The target is a bacterial TfoX/Sxy family protein.

Target sequence: MNDLLAGLPALTHRRMFGAYGLYSAGRFFAIIDDGTLYLKADEALKEEFKEAGSIVFSYPMKDGEVATLNYWSLPEEALEDHELAKVWALKSIAIANPPKKR

Starting nanobody (VHH), numbered sequentially along the chain: QVQLQESGGGLVQAGGSLRLSCAASGTGFRIPIMGWYRQAPGKERELVASIAASGSTNYADSVKGRFTISRDNAKNTVYLQMNSLKPEDTAVYYCAVLVIDLSPSRDLNMYWGQGTQVTVSS

Predicted structure:
């Protein structure tokens, strides 16, 4: 996973129980869970992920409920393509949070 | 905003028991996973136990059979029952919660308690 996203600005990670959260310059943009990279989306970006065949991140809640977050799996074609993976990641970074003002 | 209130630490003799609790308060969030990490002097912070809102649990090998995690979803409170304590269990124990913020951003965040000291004397 680190090799696939190498070269992103200020890439860091934080363990979140059995998963990892990924940050670029302090912007939380991705989750790694059970070996799968899920990238943050907004309403527009999720349509691009859906067209690329991505799957939305889901997690179980009480009473058998399954909930989702607007984070979508890296498209399969990008798993073999570092440059394409970075393109998707940069889209997610761009929408993650507004840049902090100085 | 999530606020965490931990309790239950202290000094205990080997073979004894302690019960840790951690209550998460605030509005506008979901908590899919709660749990406990610990950090002994000179060591890295390690997962002790976690419990999902579904009830699914995980334990570190070193505490299996001695520690039991549980949660009360209505109170957003997680408990760690620690039995048969050993000097090796001495550490600062940190409550940890994974939170989904229900704001428009819907971000996933880890929140940590201040830590509570558990000391097991021989």
């Amino acid at each position: 996973m680190n090799d696939l996203l190498a070269g992103l600005p200020a890439l860091t990670h934080r363990r979140m129980f059995g998963a990892y959260g990924l940050y670029s310059a302090g912007r939380f943009f991705a989750i790694i869970d059970d070996g799968t990279l899920y990238l943050k989306a907004d309403e527009a970006l999720k349509e691009e992920f859906k067209e690329a065949g991505s799957i939305v991140f889901s997690y179980p809640m009480k009473d058998g409920e399954v909930a989702t977050l607007n984070y979508w799996s890296l498209p399969e074609e990008a798993l073999e393509d570092h440059e394409l993976a970075k393109v998707w990641a940069l889209k997610s970074i761009a929408i993650a949070n507004p840049p902090k003002k100085r | 905003q999530v606020q965490l209130q931990e309790s239950g630490g202290g000094l205990v003799q080997a073979g004894g028991s302690l019960r840790l609790s951690c209550a998460a308060s605030g509005t506008g969030f979901r908590i899919p996973i709660m749990g406990w990490y610990r950090q002994a002097p000179g060591k890295e912070r390690e997962l002790v136990a976690s419990i999902a809102a579904s009830g699914s649990t995980n334990y570190a090998d070193s505490v299996k059979g001695r520690f039991t995690i549980s949660r009360d979803n209505a109170k957003n409170t997680v408990y760690l029952q620690m039995n048969s304590l050993k000097p090796e269990d001495t550490a600062v124990y940190y409550c940890a919660v994974l939170v989904i913020d229900l704001s428009p951003s819907r971000d996933l965040n880890m929140y940590w308690g201040q830590g509570t000291q558990v000391t097991v004397s021989s």

Every structure here is computed, and every effect on binding is a judgment drawn from the modelled interface rather than a measurement.

## Mutant 1: I33W, M34W, L98W

Together, I33W, M34W and L98W seem to make little difference to predicted binding. In CDR1, Trp33 keeps isoleucine's contact with target Phe17 and reaches Phe57 and Tyr59, while position 34 stays marginal. In CDR3, Trp98 adds target Ala19 and Ile31 to the Met16 and Phe17 that leucine covered. But the binder shifts, and its Leu108 and Met110 lose target Met16 and Phe17 respectively, so gains and losses may cancel. The starting design remains the current lead.

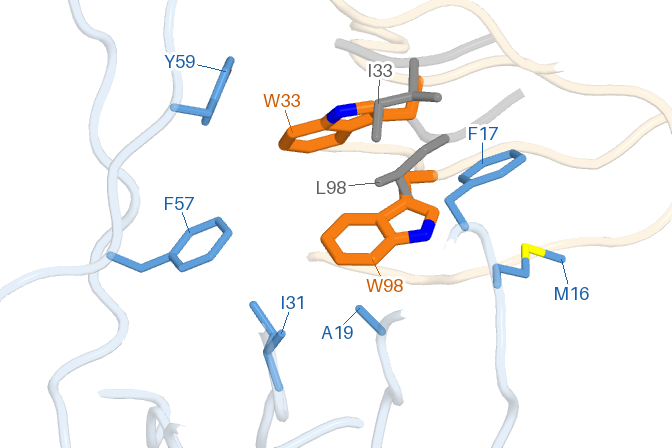
L98W and I33W with target Met16, Phe17, Ala19, Ile31, Phe57 and Tyr59, showing old side chains in gray, new ones in orange and target residues in blue. Dashes in these pictures mark polar contacts in a single prediction; the text counts only contacts that most of the models share.

## Mutant 2: I33K, M110E

Should I33K and M110E be made, recognition of the target is predicted to deteriorate. Lys33 gains a hydrogen bond to the backbone of target Phe17, and Glu110 in CDR3 forms a salt bridge with target Arg14 but gives up methionine's contact with Phe17. Placing two charges against a hydrophobic patch probably costs more in shed water than the new bonds repay. Neither is kept.

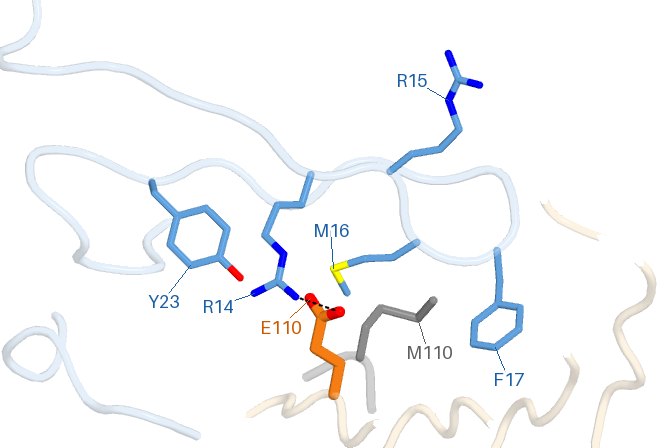
M110E beside target Arg14, Arg15, Met16, Phe17 and Tyr23.

## Mutant 3: I33F

Applied to this binder, I33F is predicted to be highly detrimental to binding. Ile33 rests against target Phe17, and with phenylalanine there the complex cannot be modelled reliably. Bulk alone is a poor explanation, since tryptophan was accommodated in mutant 1, albeit with other changes and a shifted binder. Isoleucine stays.

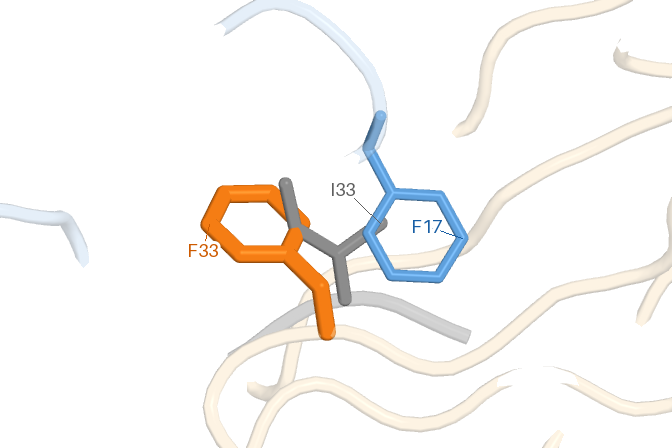
I33F with target Phe17.

## Mutant 4: D107H, L108V, M110V

The CDR3 combination D107H, L108V and M110V seems to hurt predicted binding badly, leaving no dependable binding mode. In the current lead, Asp107 pairs with target Lys40, Leu108 nestles among target Met16, Phe28, Ile31 and Leu69, and Met110 covers target Met16 and Phe17. Removing the charge and shortening both hydrophobic side chains plausibly undermines the whole loop, though the blame cannot be divided. All three are dropped.

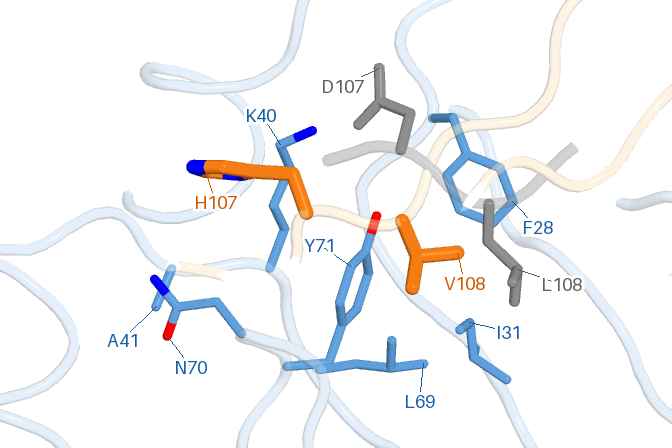
L108V and D107H among target Phe28, Ile31, Lys40, Leu69 and Tyr71.

## Mutant 5: V97I

With V97I, recognition of the target is expected to weaken. This CDR3 residue only grazes target Phe17 as either valine or isoleucine, so the contacts do not explain the result. Valine is retained.

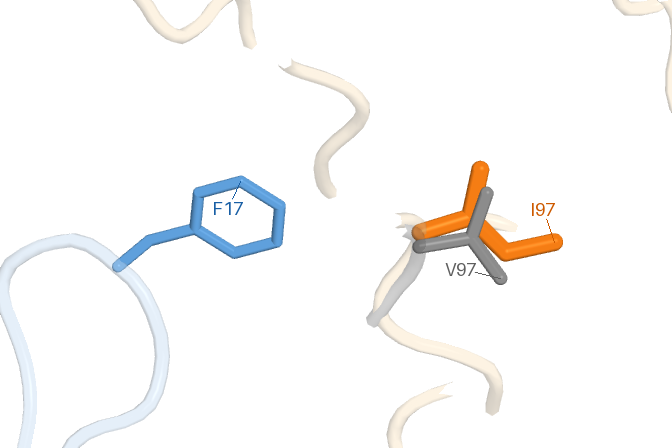
V97I near target Phe17.

## Mutant 6: G35Y, L98M

Applied together, G35Y and L98M are predicted to be very damaging, and no credible complex emerges. Gly35 in CDR1 lies just within reach of target Phe17, and Leu98 contacts both Met16 and Phe17. A tyrosine may fill the space that the Phe17 ring needs, but the methionine could also be responsible. The current lead is unchanged.

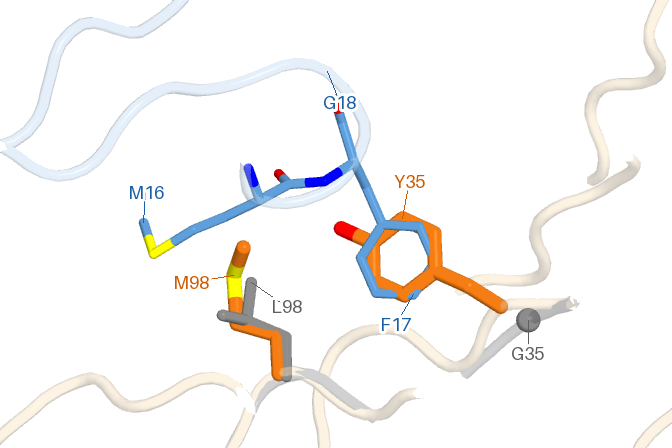
L98M and G35Y, laid onto the earlier design's pose, with target Met16, Phe17 and Gly18.

## Mutant 7: R30I, A53N

The pair R30I and A53N seems to help predicted binding. In CDR2, Asn53 keeps alanine's contact with target Met61, and its amide adds a hydrogen bond to the backbone of Lys62. Position 30 in CDR1 is peripheral before and after. Elsewhere, target Tyr59 trades binder Ile100 for Ile33 and Leu98, and binder Arg106 meets target Leu69, while binder Ser105 loses its bond to Lys40. The new hydrogen bond is an attractive explanation, but neither change is tested alone. This becomes the current lead.

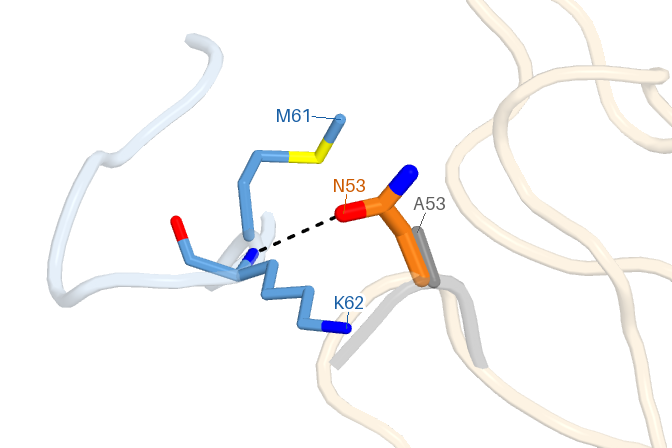
A53N beside target Met61 and Lys62.

## Mutant 8: I30R, N53S, S54D

Should I30R, N53S and S54D be introduced, recognition is predicted to suffer. The restored Arg30 is again peripheral. Ser53, shorter than asparagine, loses the bond to the target's Lys62 backbone and only brushes Met61, while position 54 moves from target Met61 to Pro60. The gains at target Tyr59 and Leu69 are also reversed. The mutant largely undoes the previous step, so it says little about Asp54 itself, and it is set aside.

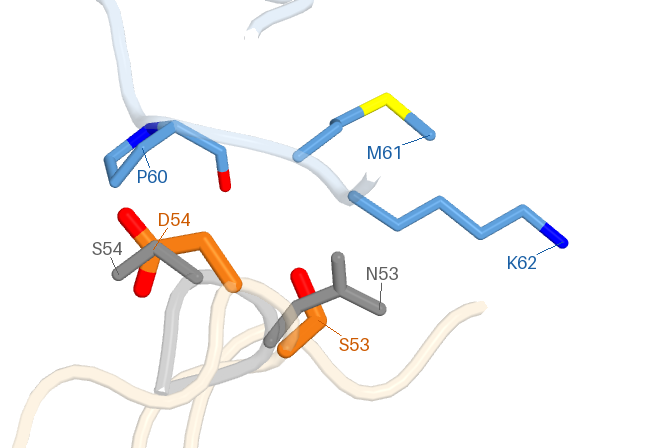
S54D and N53S along target Pro60, Met61 and Lys62.

## Mutant 9: S105Y, D107M

On the current lead, S105Y with D107M is predicted to be detrimental to binding. Here Asp107 makes a salt bridge with target Lys40 and hydrogen bonds to Tyr71 and Asn97, none of which methionine preserves. Tyr105 offers little in return, skimming target Lys40 where serine skimmed Asn70. Losing the carboxylate is the likelier cause, consistent with mutant 4. Neither change goes forward.

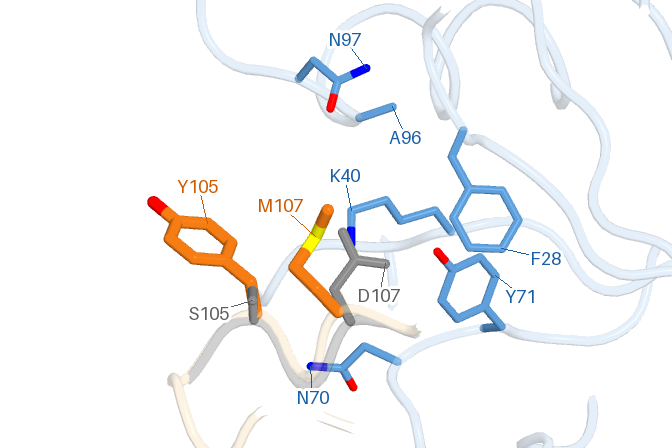
D107M and S105Y near target Phe28, Lys40, Asn70, Tyr71 and Asn97.

## Mutant 10: L98M, I100V

Combining L98M and I100V seems to hurt predicted binding severely. Met98 still meets target Met16 and Phe17 but loses Tyr59, as does binder Ile33. Val100 keeps isoleucine's contact with target Leu69. These conservative CDR3 changes may loosen a closely fitted hydrophobic surface. Both mutants containing L98M fare very poorly, though it is never isolated. Leucine and isoleucine stay.

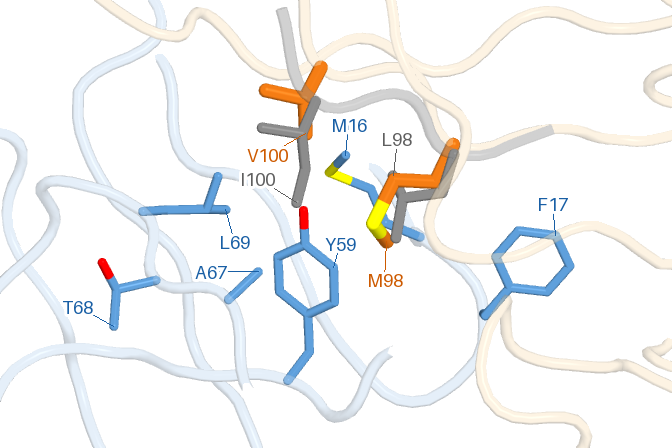
L98M and I100V with target Met16, Phe17, Tyr59 and Leu69.

## Mutant 11: P32L, S54D, N109D

If P32L, S54D and N109D are made, recognition is expected to improve greatly. Leu32 in CDR1 takes over proline's contact with target Tyr59, and position 54 again moves from target Met61 to Pro60. In CDR3, Asn109 merely approached target Lys100, whereas Asp109 forms a salt bridge with Arg102. Binder Asn73 now meets target Lys62, and binder Ile100 and Ser105 recover their contacts with Tyr59 and Lys40, although Asn53 loses its Lys62 bond.

A more adaptable hydrophobic residue at 32 and acids near the target's basic side chains could each contribute. All three carry forward as the current lead.

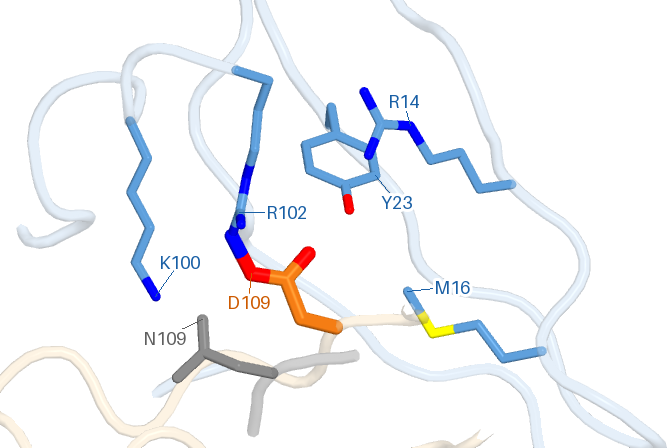
N109D with target Arg14, Met16, Tyr23, Lys100 and Arg102.

## Mutant 12: R106Y

Applied to this binder, R106Y is predicted to be beneficial. Like arginine, Tyr106 in CDR3 lies against target Leu69 and makes a backbone hydrogen bond to Tyr71. With the same partners, the gain may come from an aromatic ring suiting leucine better, or from removing a positive charge near target Lys40. Binder Asp109 loses its salt bridge to Arg102, so that particular pairing appears dispensable. This is now the current lead.

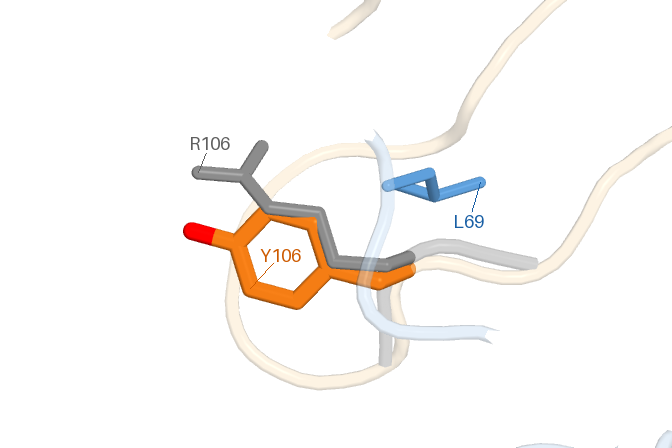
R106Y against target Leu69.

## Mutant 13: L98K

The single change L98K seems to hurt predicted binding a great deal. Lys98 keeps leucine's contacts with target Met16 and Phe17 and even adds a hydrogen bond to the Met16 backbone. That probably cannot pay for burying a charge in the hydrophobic core of the interface, echoing mutant 2. Leu98 is kept.

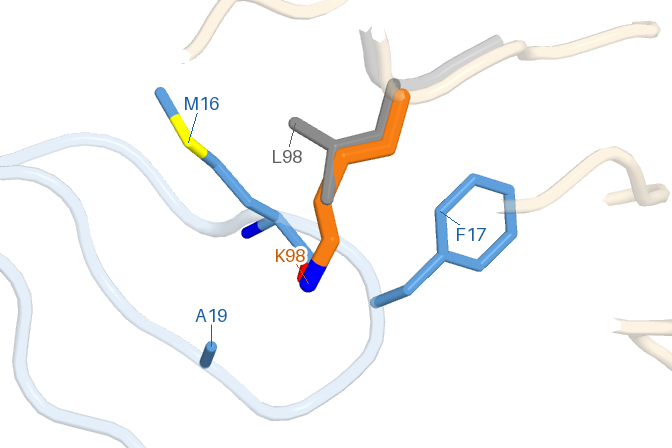
L98K with target Met16, Phe17 and Ala19.

## Mutant 14: L32Q

Should L32Q be made, recognition is predicted to decline. Gln32 still touches target Tyr59, but a polar amide is presumably a poorer partner for the ring than leucine. The hydrogen bond from binder framework Tyr37 to the target's Phe17 backbone also disappears. The current lead stands.

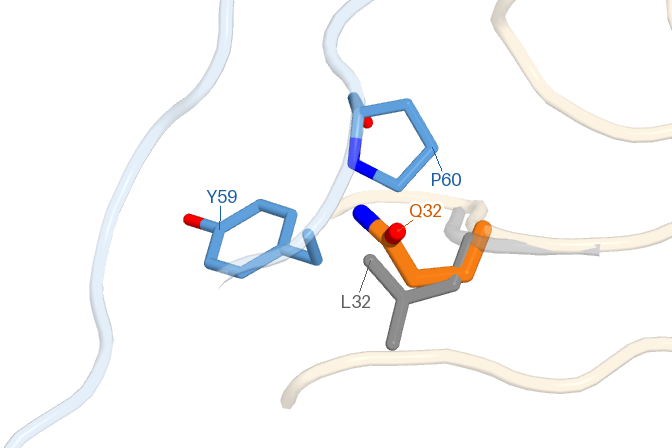
L32Q beside target Tyr59 and Pro60.

## Mutant 15: L32S, V97F

Applied as a pair, L32S and V97F are predicted to be strongly detrimental. The small Ser32 has no lasting contact with the target, abandoning Tyr59, and binder Asn53 loses the hydrogen bond it makes in the current lead to the target's Pro60 backbone. Phe97 is as marginal to target Phe17 as valine was. Earlier single changes at each position were unfavorable, so both may contribute. Neither is adopted.

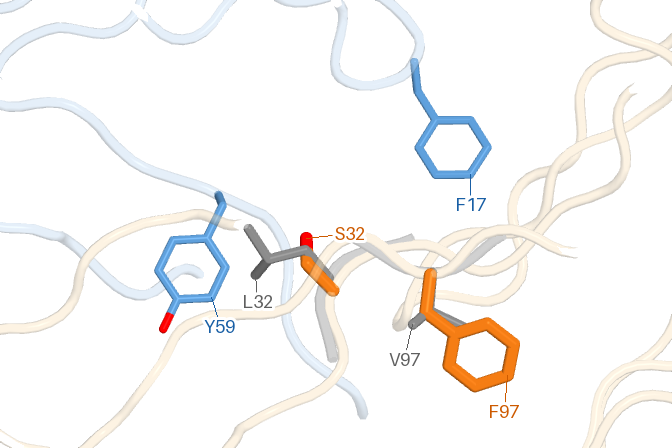
L32S and V97F with target Phe17 and Tyr59.

## Mutant 16: N53D

The change N53D seems to hurt predicted binding. Asn53 bonds to the backbone of target Pro60 and lies against Met61, whereas Asp53 gives up both for contact with Lys62 and a bond to its backbone. Aspartate lacks the amide's hydrogen bond donor, and moving toward the lysine apparently does not compensate. Asparagine stays.

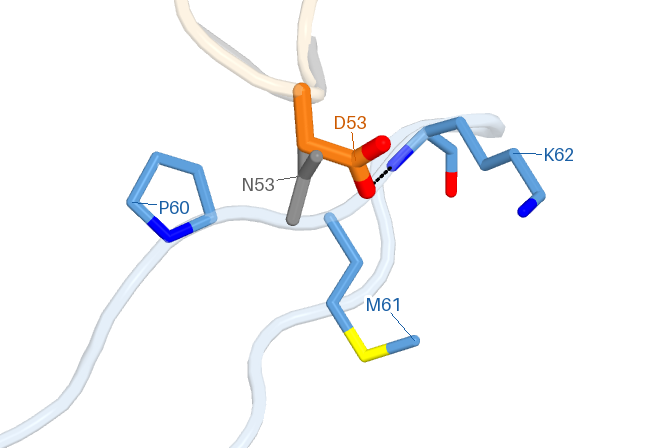
N53D along target Pro60, Met61 and Lys62.

## What the target wants

The best design overall is mutant 12, carrying R30I, P32L, A53N, S54D, R106Y and N109D. Its interface is modelled with confidence, and it is predicted to bind far better than the starting nanobody.

Final sequence: QVQLQESGGGLVQAGGSLRLSCAASGTGFIILIMGWYRQAPGKERELVASIANDGSTNYADSVKGRFTISRDNAKNTVYLQMNSLKPEDTAVYYCAVLVIDLSPSYDLDMYWGQGTQVTVSS

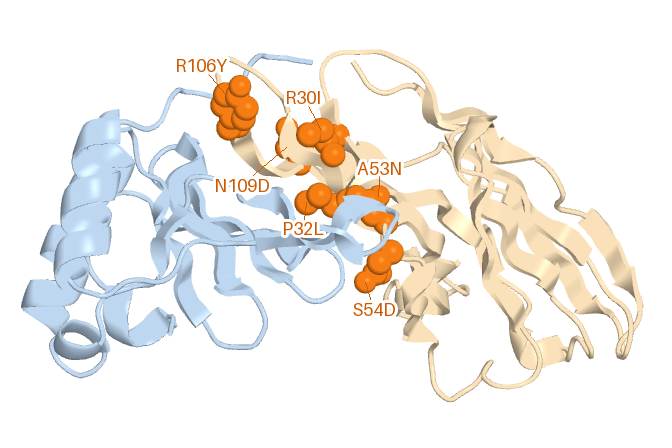
The whole final complex, with the target in pale blue, the binder in pale orange and side chains that differ from the start as orange spheres.

The predictions favor a closely fitted hydrophobic enclosure for target Met16 and Phe17. Binder Ile33, Tyr37, Leu47 and Ser50 surround Phe17, Leu98 and Met110 cover both residues, and Leu108 links Met16 to target Phe28 and Ile31. Next door, target Tyr59 and Leu69 are best served by nonpolar or aromatic partners: binder Leu32, Ile100 and Tyr106.

Around this core, the models favor well-placed polar groups. Binder Asp107 pairs with target Lys40, and Asp109 ends up paired with target Arg14. The neutral amide of binder Asn53 bonds to the backbone of the target's Pro60 to Lys62 stretch, with Asp54 alongside.

The predictions argue against charges in the core, even when they add hydrogen bonds, against polar residues at binder position 32, and against losing the acid at 107. They give no support to trimming the hydrophobic side chains of CDR3 or enlarging binder positions 33, 35 and 97. A side chain suited to its surroundings appears to matter more than an extra contact.